Side-chain swaps in an antibody Fv against a PqqD family chaperone

The surface this antibody Fv covers is part helix and part strand, with adjoining loops, and it mixes methionines and aromatic rings with charged side chains. It belongs to an HPr-rel-A system PqqD family peptide chaperone from Comamonadaceae. All structures and binding outcomes here are computed, not measured.

Target sequence: MAWQLNELASLHWRCWSGEWAVFDVGSGQTHQMDTFTATTLMMLEAGPQDLPALGAQVADELQLPNNAELSSVLINTLEQLVSVGLIESTAP

Starting Fv: VH: QVQLVQSGAEVKKPGASVKVSCKASGYTSILDALHWVRQAPGQGLEWMGYIYPKLSNTKYNEKFRGKATMTSDTSASTAYMELSSLRSDDTAVYYCARYEIETDTLGYWGQGTTVTVSS VL: DIVMTQSPSTLSASVGDRVTITCKASQDVSLIVAWYQQKPGKAPKLLISDTDILESGVPSRFSGSGSGTEFTLTISSLQPDDFATYFCQQSYKKRWTFGQGTKLEIK

Structure prediction before any mutation:
Amino acid sequence: MAWQLNELASLHWRCWSGEWAVFDVGSGQTHQMDTFTATTLMMLEAGPQDLPALGAQVADELQLPNNAELSSVLINTLEQLVSVGLIESTAP
Amino acid sequence: QVQLVQSGAEVKKPGASVKVSCKASGYTSILDALHWVRQAPGQGLEWMGYIYPKLSNTKYNEKFRGKATMTSDTSASTAYMELSSLRSDDTAVYYCARYEIETDTLGYWGQGTTVTVSS
Amino acid sequence: DIVMTQSPSTLSASVGDRVTITCKASQDVSLIVAWYQQKPGKAPKLLISDTDILESGVPSRFSGSGSGTEFTLTISSLQPDDFATYFCQQSYKKRWTFGQGTKLEIK
């Protein structure tokens, strides 16, 4: 299973004091999120990815252990991003 | 400090190819995208496309699809842009520039590579 | 594609003048406009992001304003170092286009 940015989404980012906001031109909505969620979404903006690839990339970028705890948090993050319409899963 | 150092000037004949390099100090993030922009003599700036070097993900301006090929060598912290089937109207200065996601801008530019195509 | 049209194409001014350069977008680009300065033989230099956010190290005499389709760059008191070509740039929907440039010349 892989994830990708919603086909209509176009994201414009801002960062201040360790907080992130993204304006999605496609929906007209603004989303505020933490650095972990923002990093995950930025990687999907760069291209579709599966969970092992996302985990490795997020762990490397944020200097985190790539372990089961990271994978669990990442799955929850992906589900939240799907629920707000920013990303979608792709069938194999 | 981010620095982008490009390869030297090139003189080519029509029909040849050229490969311009852009070496970046501080490629530490897989989110560091590199853009290519050209400027023909006496003209403005024209966006050619980008590459995310660590992901090898690319996007091209349709005008340059088939003309330009963007690649990277992350072990050398170097991006490349190859122009094929050169014509005299490909004569220009070619810039690499680093995309700054926090501001959606091109904040750091290489010094430019002059490519001259003449018979 | 979104066309960015700058006016004027050439502007003659004296040191100390207040100058304004205008950029018009062919469609609404929100606030997603940047301004660059380019001197002969040099790469462009980013001055302003997001319509009005001044980049670090850029003198405060530079300012930007606008929204939607019309944007301006203002230099409040022109200095000798400011004679250059200026470009606006939009990146709305991750598609980069530049204005054709405005050459600011000494009068």
């Amino acid at each position: 299973m892989a994830w990708q940015l919603n086909e209509l989404a176009s994201l414009h980012w801002r960062c201040w004091s360790g907080e992130w906001a993204v304006f999605d031109v496609g929906s007209g909505q603004t989303h505020q999120m933490d650095t972990f969620t923002a990093t995950t979404l930025m990687m999907l903006e760069a291209g579709p990815q599966d969970l092992p690839a996302l985990g490795a990339q997020v762990a490397d970028e944020l200097q985190l252990p790539n372990n089961a705890e990271l994978s669990s948090v990442l799955i929850n993050t992906l589900e939240q991003l799907v629920s707000v319409g920013l990303i979608e899963s792709t069938a194999p | 400090q981010v620095q982008l150092v490009q390869s030297g000037a090139e003189v080519k004949k029509p029909g040849a190819s050229v490969k311009v390099s852009c070496k970046a100090s501080g490629y530490t993030s897989i989110l560091d995208a590199l853009h290519w922009v050209r400027q023909a003599p006496g003209q403005g700036l024209e966006w050619m496309g980008y590459i995310y070097p660590k992901l090898s993900n690319t996007k091209y301006n349709e005008k340059f699809r088939g003309k330009a090929t963007m690649t990277s060598d992350t072990s050398a912290s170097t991006a490349y842009m190859e122009l094929s089937s050169l014509r005299s109207d490909d004569t220009a200065v070619y810039y690499c520039a680093r995309y700054e996601i926090e501001t959606d801008t091109l904040g750091y530019w290489g010094q430019g590579t002059t490519v001259t195509v003449s018979s | 594609d979104i066309v960015m049209t700058q006016s004027p194409s050439t502007l003659s001014a004296s040191v100390g003048d207040r100058v304004t350069i205008t950029c018009k977008a062919s469609q609404d680009v929100s606030l997603i406009v940047a301004w660059y300065q380019q001197k002969p033989g040099k790469a462009p230099k980013l001055l302003i992001s997001d319509t009005d956010i001044l980049e670090s190290g850029v003198p405060s005499r530079f300012s930007g304003s606008g929204s939607g389709t019309e944007f301006t760059l203002t230099i409040s008191s022109l200095q000798p170092d400011d004679f250059a070509t200026y470009f606006c740039q939009q990146s709305y929907k991750k598609r980069w286009t530049f204005g054709q440039g405005t050459k600011l010349e000494i009068k």

Numbering runs sequentially along each chain. Binder residues are marked VH or VL, and all others are the target's. Each design is built on the running best, initially the starting Fv, and its swaps carry forward only if it comes out ahead.

1. What do VH S56G and VL K94L do together? Prediction: Binding is expected to weaken. VL Lys94 hydrogen-bonds to the target's Leu11 backbone and forms a salt bridge with Glu45, neither of which a leucine side chain can do. VH Ser56 has no lasting contact. The new pose is uncertain, and neither swap can be blamed alone.

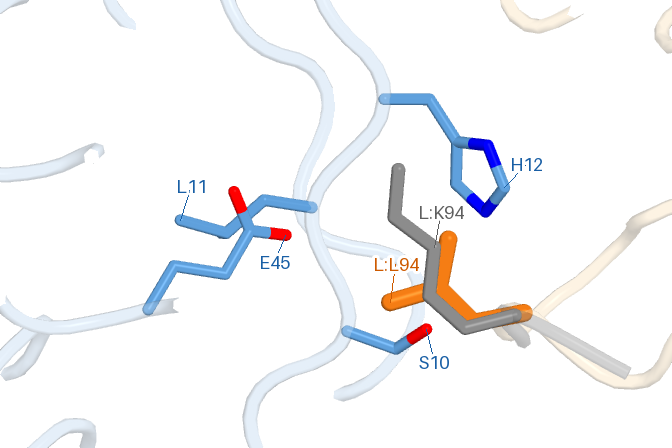
VL K94L, overlaid on the earlier pose, with the old side chain gray, the new one orange, and target Ser10, Leu11, His12 and Glu45 blue. In every panel, a dashed line is a polar contact in that particular model; a bond that most other predictions lack is treated as absent in the text.

2. How does VH D104H, in CDR-H3, fare? Prediction: It gives a poorer predicted binder. The aspartate rests against target His12 and hydrogen-bonds to it. A bulkier, mostly neutral histidine may be a less suitable partner, though the design cannot be placed reliably.

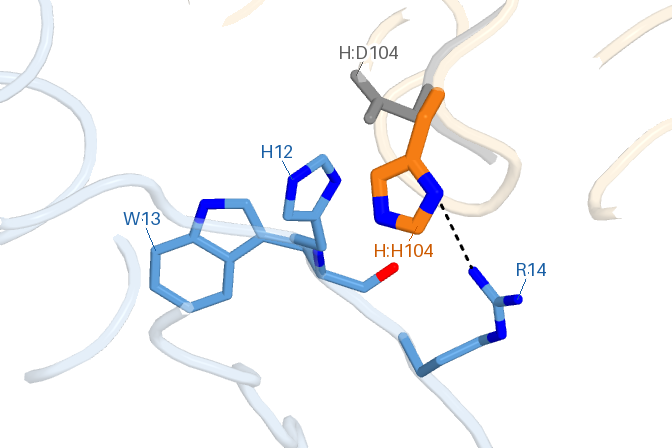
VH D104H beside target His12, Trp13 and Arg14.

3. What about VH D104L? Prediction: This design comes out behind, with no dependable pose. Leucine resembles aspartate in shape but cannot hydrogen-bond to His12 through its side chain, suggesting that filling the space is not enough.

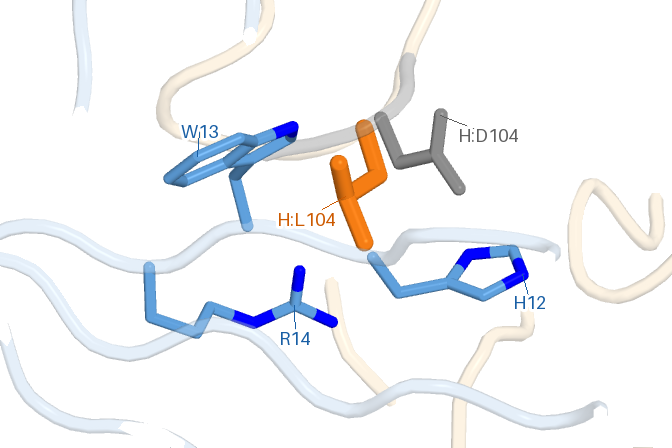
VH D104L, overlaid on the earlier pose, near target His12, Trp13 and Arg14.

4. What follows from VL K94M, in CDR-L3? Prediction: Predicted binding is reduced. Methionine keeps much of lysine's length but lacks its charged amine. Losing the polar links to Leu11 and Glu45 is a plausible cause, although the new contacts are uncertain.

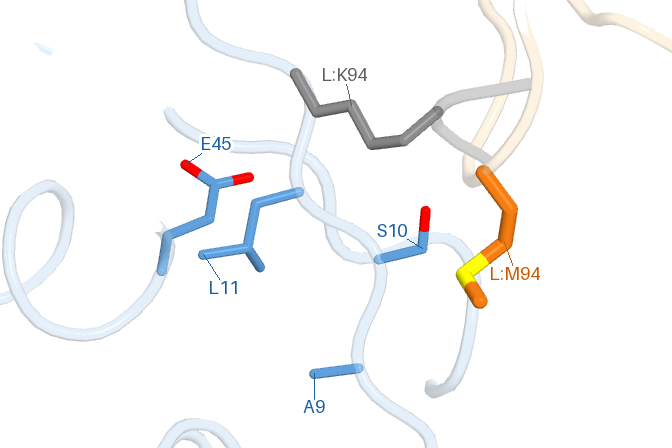
VL K94M, overlaid on the earlier pose, near target Ala9, Ser10, Leu11 and Glu45.

5. What does VL I32F do in CDR-L1? Prediction: It is predicted to strengthen binding greatly. Isoleucine lies against target His12, whereas phenylalanine also reaches Phe23. A cluster of rings probably outweighs the packing lost between VL Asp50 and target Arg14. This design becomes the running best.

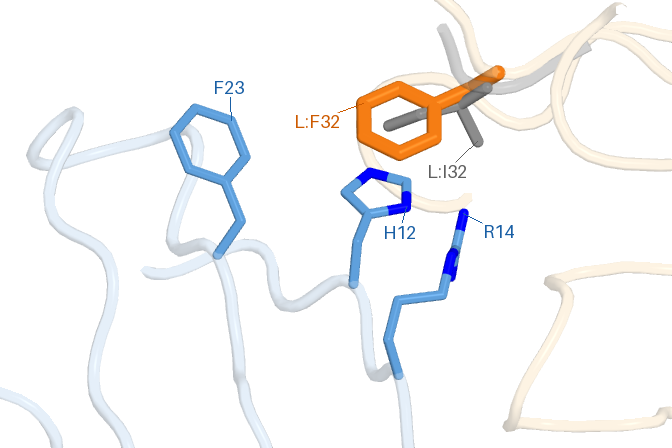
VL I32F among target His12, Arg14 and Phe23.

6. How does VH K54R, in CDR-H2, compare? Prediction: Predicted binding is improved, and the swap is kept. Lysine has no stable contact, while arginine just grazes target Asp60. Elsewhere, VL Lys94 gains packing against Leu11. Arginine's broad charged tip may meet the acid more easily, but so light a touch explains little.

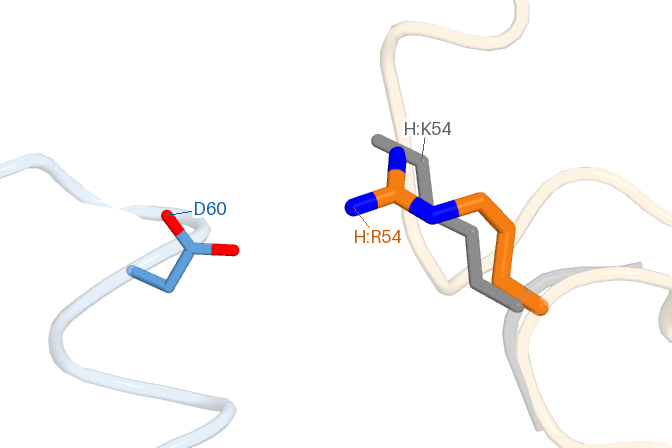
VH K54R near target Asp60.

7. What happens with VH I30K and VH D32Y, both in CDR-H1? Prediction: The design is far less likely to bind, by the model. VH Ile30 nestles against target Met43, Gln57 and Asp60, whereas lysine makes only a backbone hydrogen bond to Glu61. VH position 32 has no steady partner before or after, and VL Lys94 loses its Leu11 packing. Lost nonpolar contact is a likely cost, but the swaps are not separated.

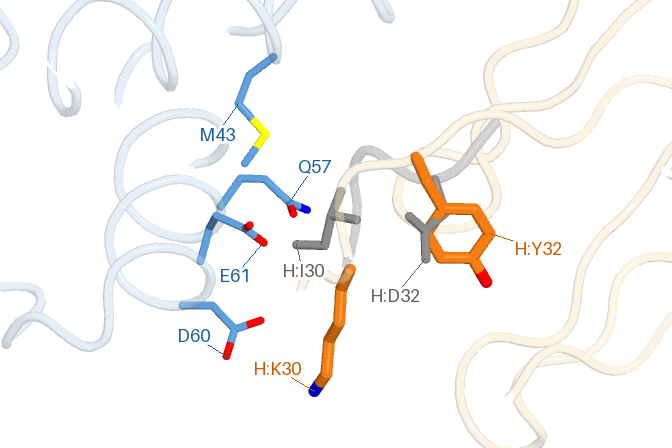
VH I30K and VH D32Y with target Met43, Gln57, Asp60 and Glu61.

8. Where does pairing VH D104H with VL Y92M lead? Prediction: It comes out far behind. In the running best, VH Asp104 hydrogen-bonds to His12 and forms a salt bridge with Arg14, but histidine merely leans on His12. In CDR-L3, methionine keeps VL Tyr92's contact with Val25 without its backbone hydrogen bond to His12. VL Lys94 also loses Leu11 and Glu45. A polar network seems to unravel, with each swap's share unknown.

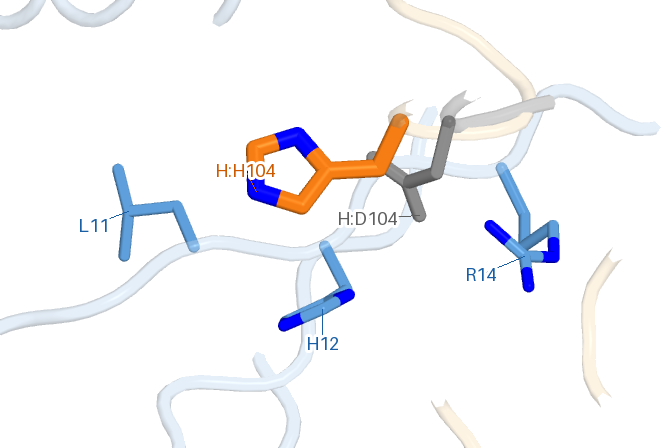
VH D104H beside target Leu11, His12 and Arg14.

9. What do VH I30L and VL S30L do together? Prediction: They give a better predicted binder, the new running best. VH Leu30 keeps the packing against Met43, Gln57 and Asp60 and adds a backbone hydrogen bond to Glu61. In CDR-L1, VL Leu30 meets Phe23, where serine had no steady contact. Either or both may supply the gain, which comes despite VL Lys94 losing its Leu11 packing and Glu45 salt bridge.

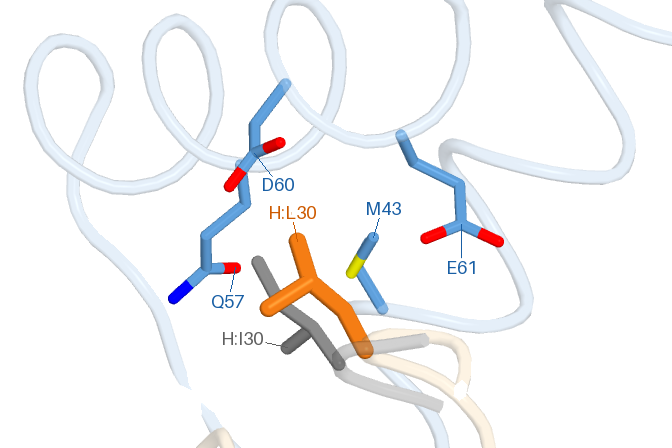
VH I30L among target Met43, Gln57, Asp60 and Glu61.

10. How does VH E102P, in CDR-H3, fare? Prediction: Predicted binding is sharply reduced. Glutamate lies against target Cys15 and Trp20 and makes a backbone hydrogen bond to Arg14. Proline only brushes Trp13 and Arg14, and VH Asp104 loses its His12 packing. With its rigid ring and no backbone NH, proline probably disturbs the loop's fit along the strand.

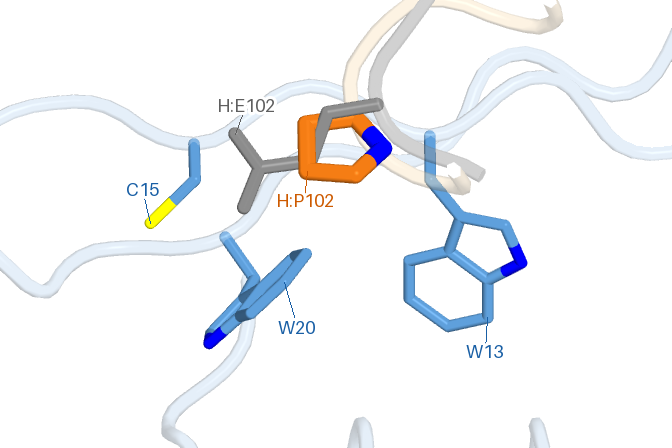
VH E102P near target Trp13, Cys15 and Trp20.

11. What is the effect of VH S29R, in CDR-H1? Prediction: It is predicted to weaken binding greatly. Serine hydrogen-bonds to target Glu61, which arginine scarcely touches despite its opposite charge. VH Asp104 also stops packing against His12. The long side chain may not fit where the bond forms.

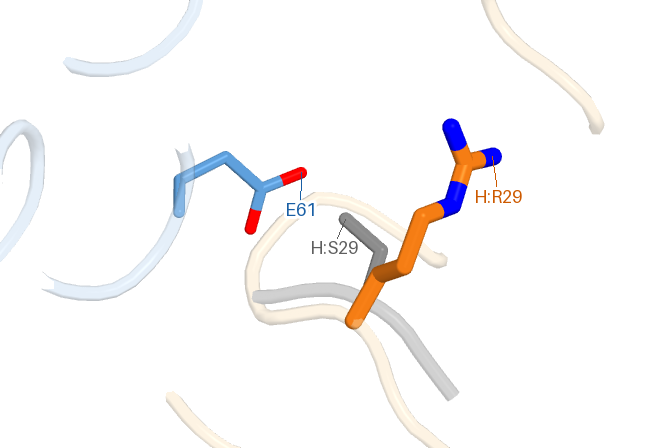
VH S29R beside target Glu61.

12. And VH S29N? Prediction: This is a much poorer predicted binder. Asparagine is polar and fairly small, yet the hydrogen bond to Glu61 gives way to a glancing contact. Both swaps here suggest that serine's short hydroxyl has the geometry this spot needs.

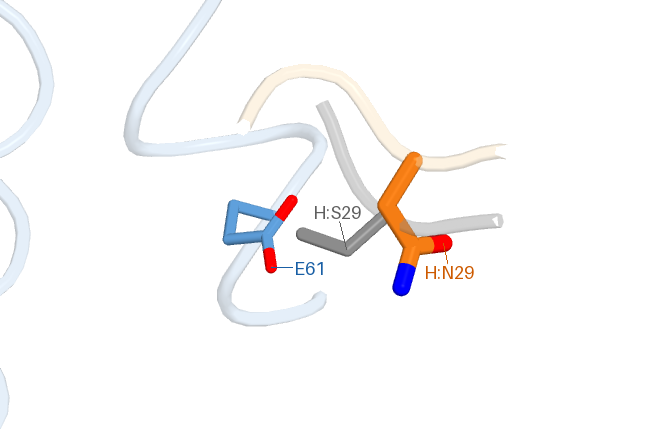
VH S29N beside target Glu61.

13. What does VL L30I do? Prediction: Predicted binding is essentially unchanged, so leucine stays. Both isomers sit against target Phe23, which appears to accept either shape. A new backbone hydrogen bond between VL Ser91 and His12 brings no clear advantage.

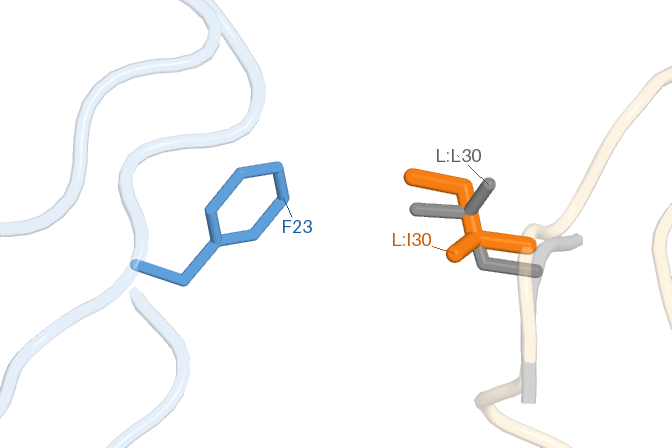
VL L30I next to target Phe23.

14. How does VH L55T, in CDR-H2, compare? Prediction: The design falls far behind. Leucine presses against target Gln57, while threonine only skims Ala46, Gln49 and Gln57. VH Leu30 also loses its contact with Asp60. The shorter, more polar side chain probably covers this helix less well.

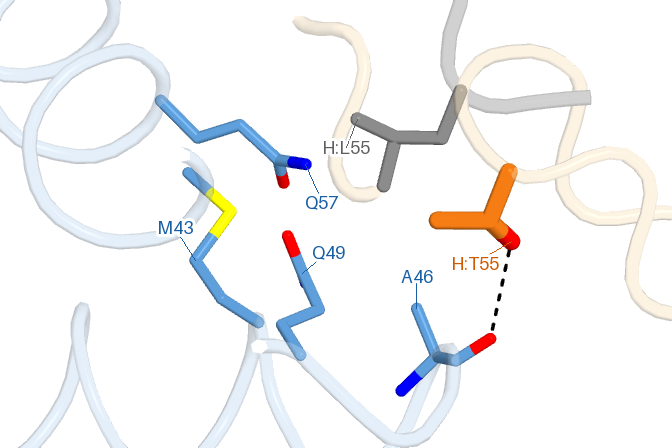
VH L55T with target Met43, Ala46, Gln49 and Gln57.

15. What comes of VH L30R? Prediction: Binding is much less likely, by the model. Arginine keeps the Asp60 packing and the backbone bond to Glu61, and it adds a salt bridge to Asp60 and a hydrogen bond to Gln57. However, it gives up packing against Met43 and Gln57, as lysine does in design 7. The new polar bonds, which compete with water, apparently cannot repay that loss.

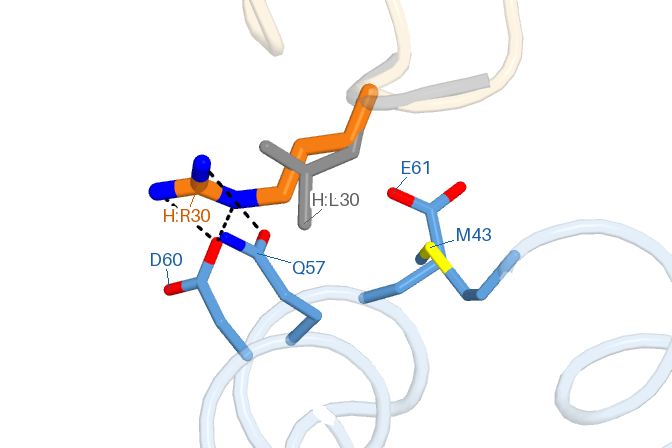
VH L30R among target Met43, Gln57, Asp60 and Glu61.

16. What happens with VH I101N, in CDR-H3? Prediction: Predicted binding is greatly reduced. Isoleucine fits against target Trp13 and Met42, both of which asparagine hardly reaches. A polar amide is probably a poor match for this hydrophobic patch.

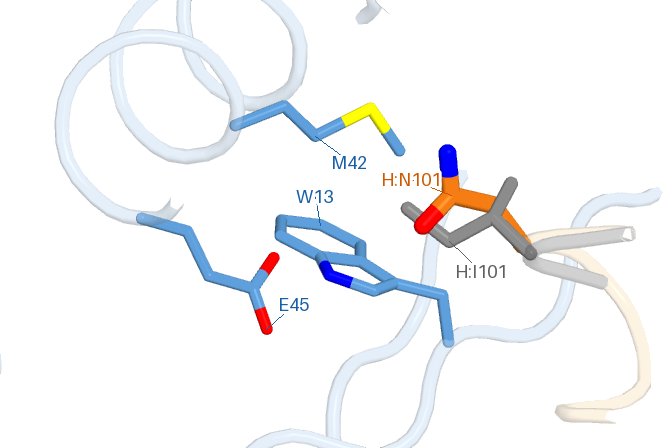
VH I101N near target Trp13, Met42 and Glu45.

The best overall is design 9, which carries VH I30L, VH K54R, VL S30L and VL I32F. It is a far better predicted binder than the start. Its interface is modelled with confidence and includes a salt bridge between VH Arg54 and target Asp60.

Final Fv: VH: QVQLVQSGAEVKKPGASVKVSCKASGYTSLLDALHWVRQAPGQGLEWMGYIYPRLSNTKYNEKFRGKATMTSDTSASTAYMELSSLRSDDTAVYYCARYEIETDTLGYWGQGTTVTVSS VL: DIVMTQSPSTLSASVGDRVTITCKASQDVLLFVAWYQQKPGKAPKLLISDTDILESGVPSRFSGSGSGTEFTLTISSLQPDDFATYFCQQSYKKRWTFGQGTKLEIK

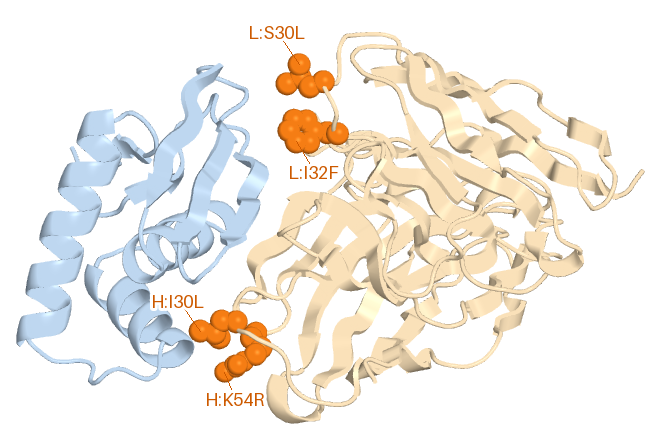
The whole final complex, with the target pale blue, the binder pale orange and the side chains that differ from the start as orange spheres.

Against this target, the predictions favor nonpolar side chains over both helices and strands. That means leucine or isoleucine at VH 30 against Met43, leucine at VH 55 against Gln57, and isoleucine at VH 101 against Trp13 and Met42. An aromatic ring at VL 32, meeting His12 and Phe23, gives the largest single gain, and leucine or isoleucine serves about equally at VL 30.

The favored polar contacts are specific: serine at VH 29 for Glu61, arginine at VH 54 for Asp60, aspartate at VH 104 for His12 and Arg14, and lysine at VL 94 for the Leu11 backbone. Glutamate at VH 102 supplies both packing and a backbone bond along the strand. The predictions disfavor proline there, larger side chains at VH 29, polar replacements at VH 55 or VH 101, and loss of the charged group at VH 104 or VL 94. They also argue against a long basic side chain at VH 30, even when it gains a salt bridge.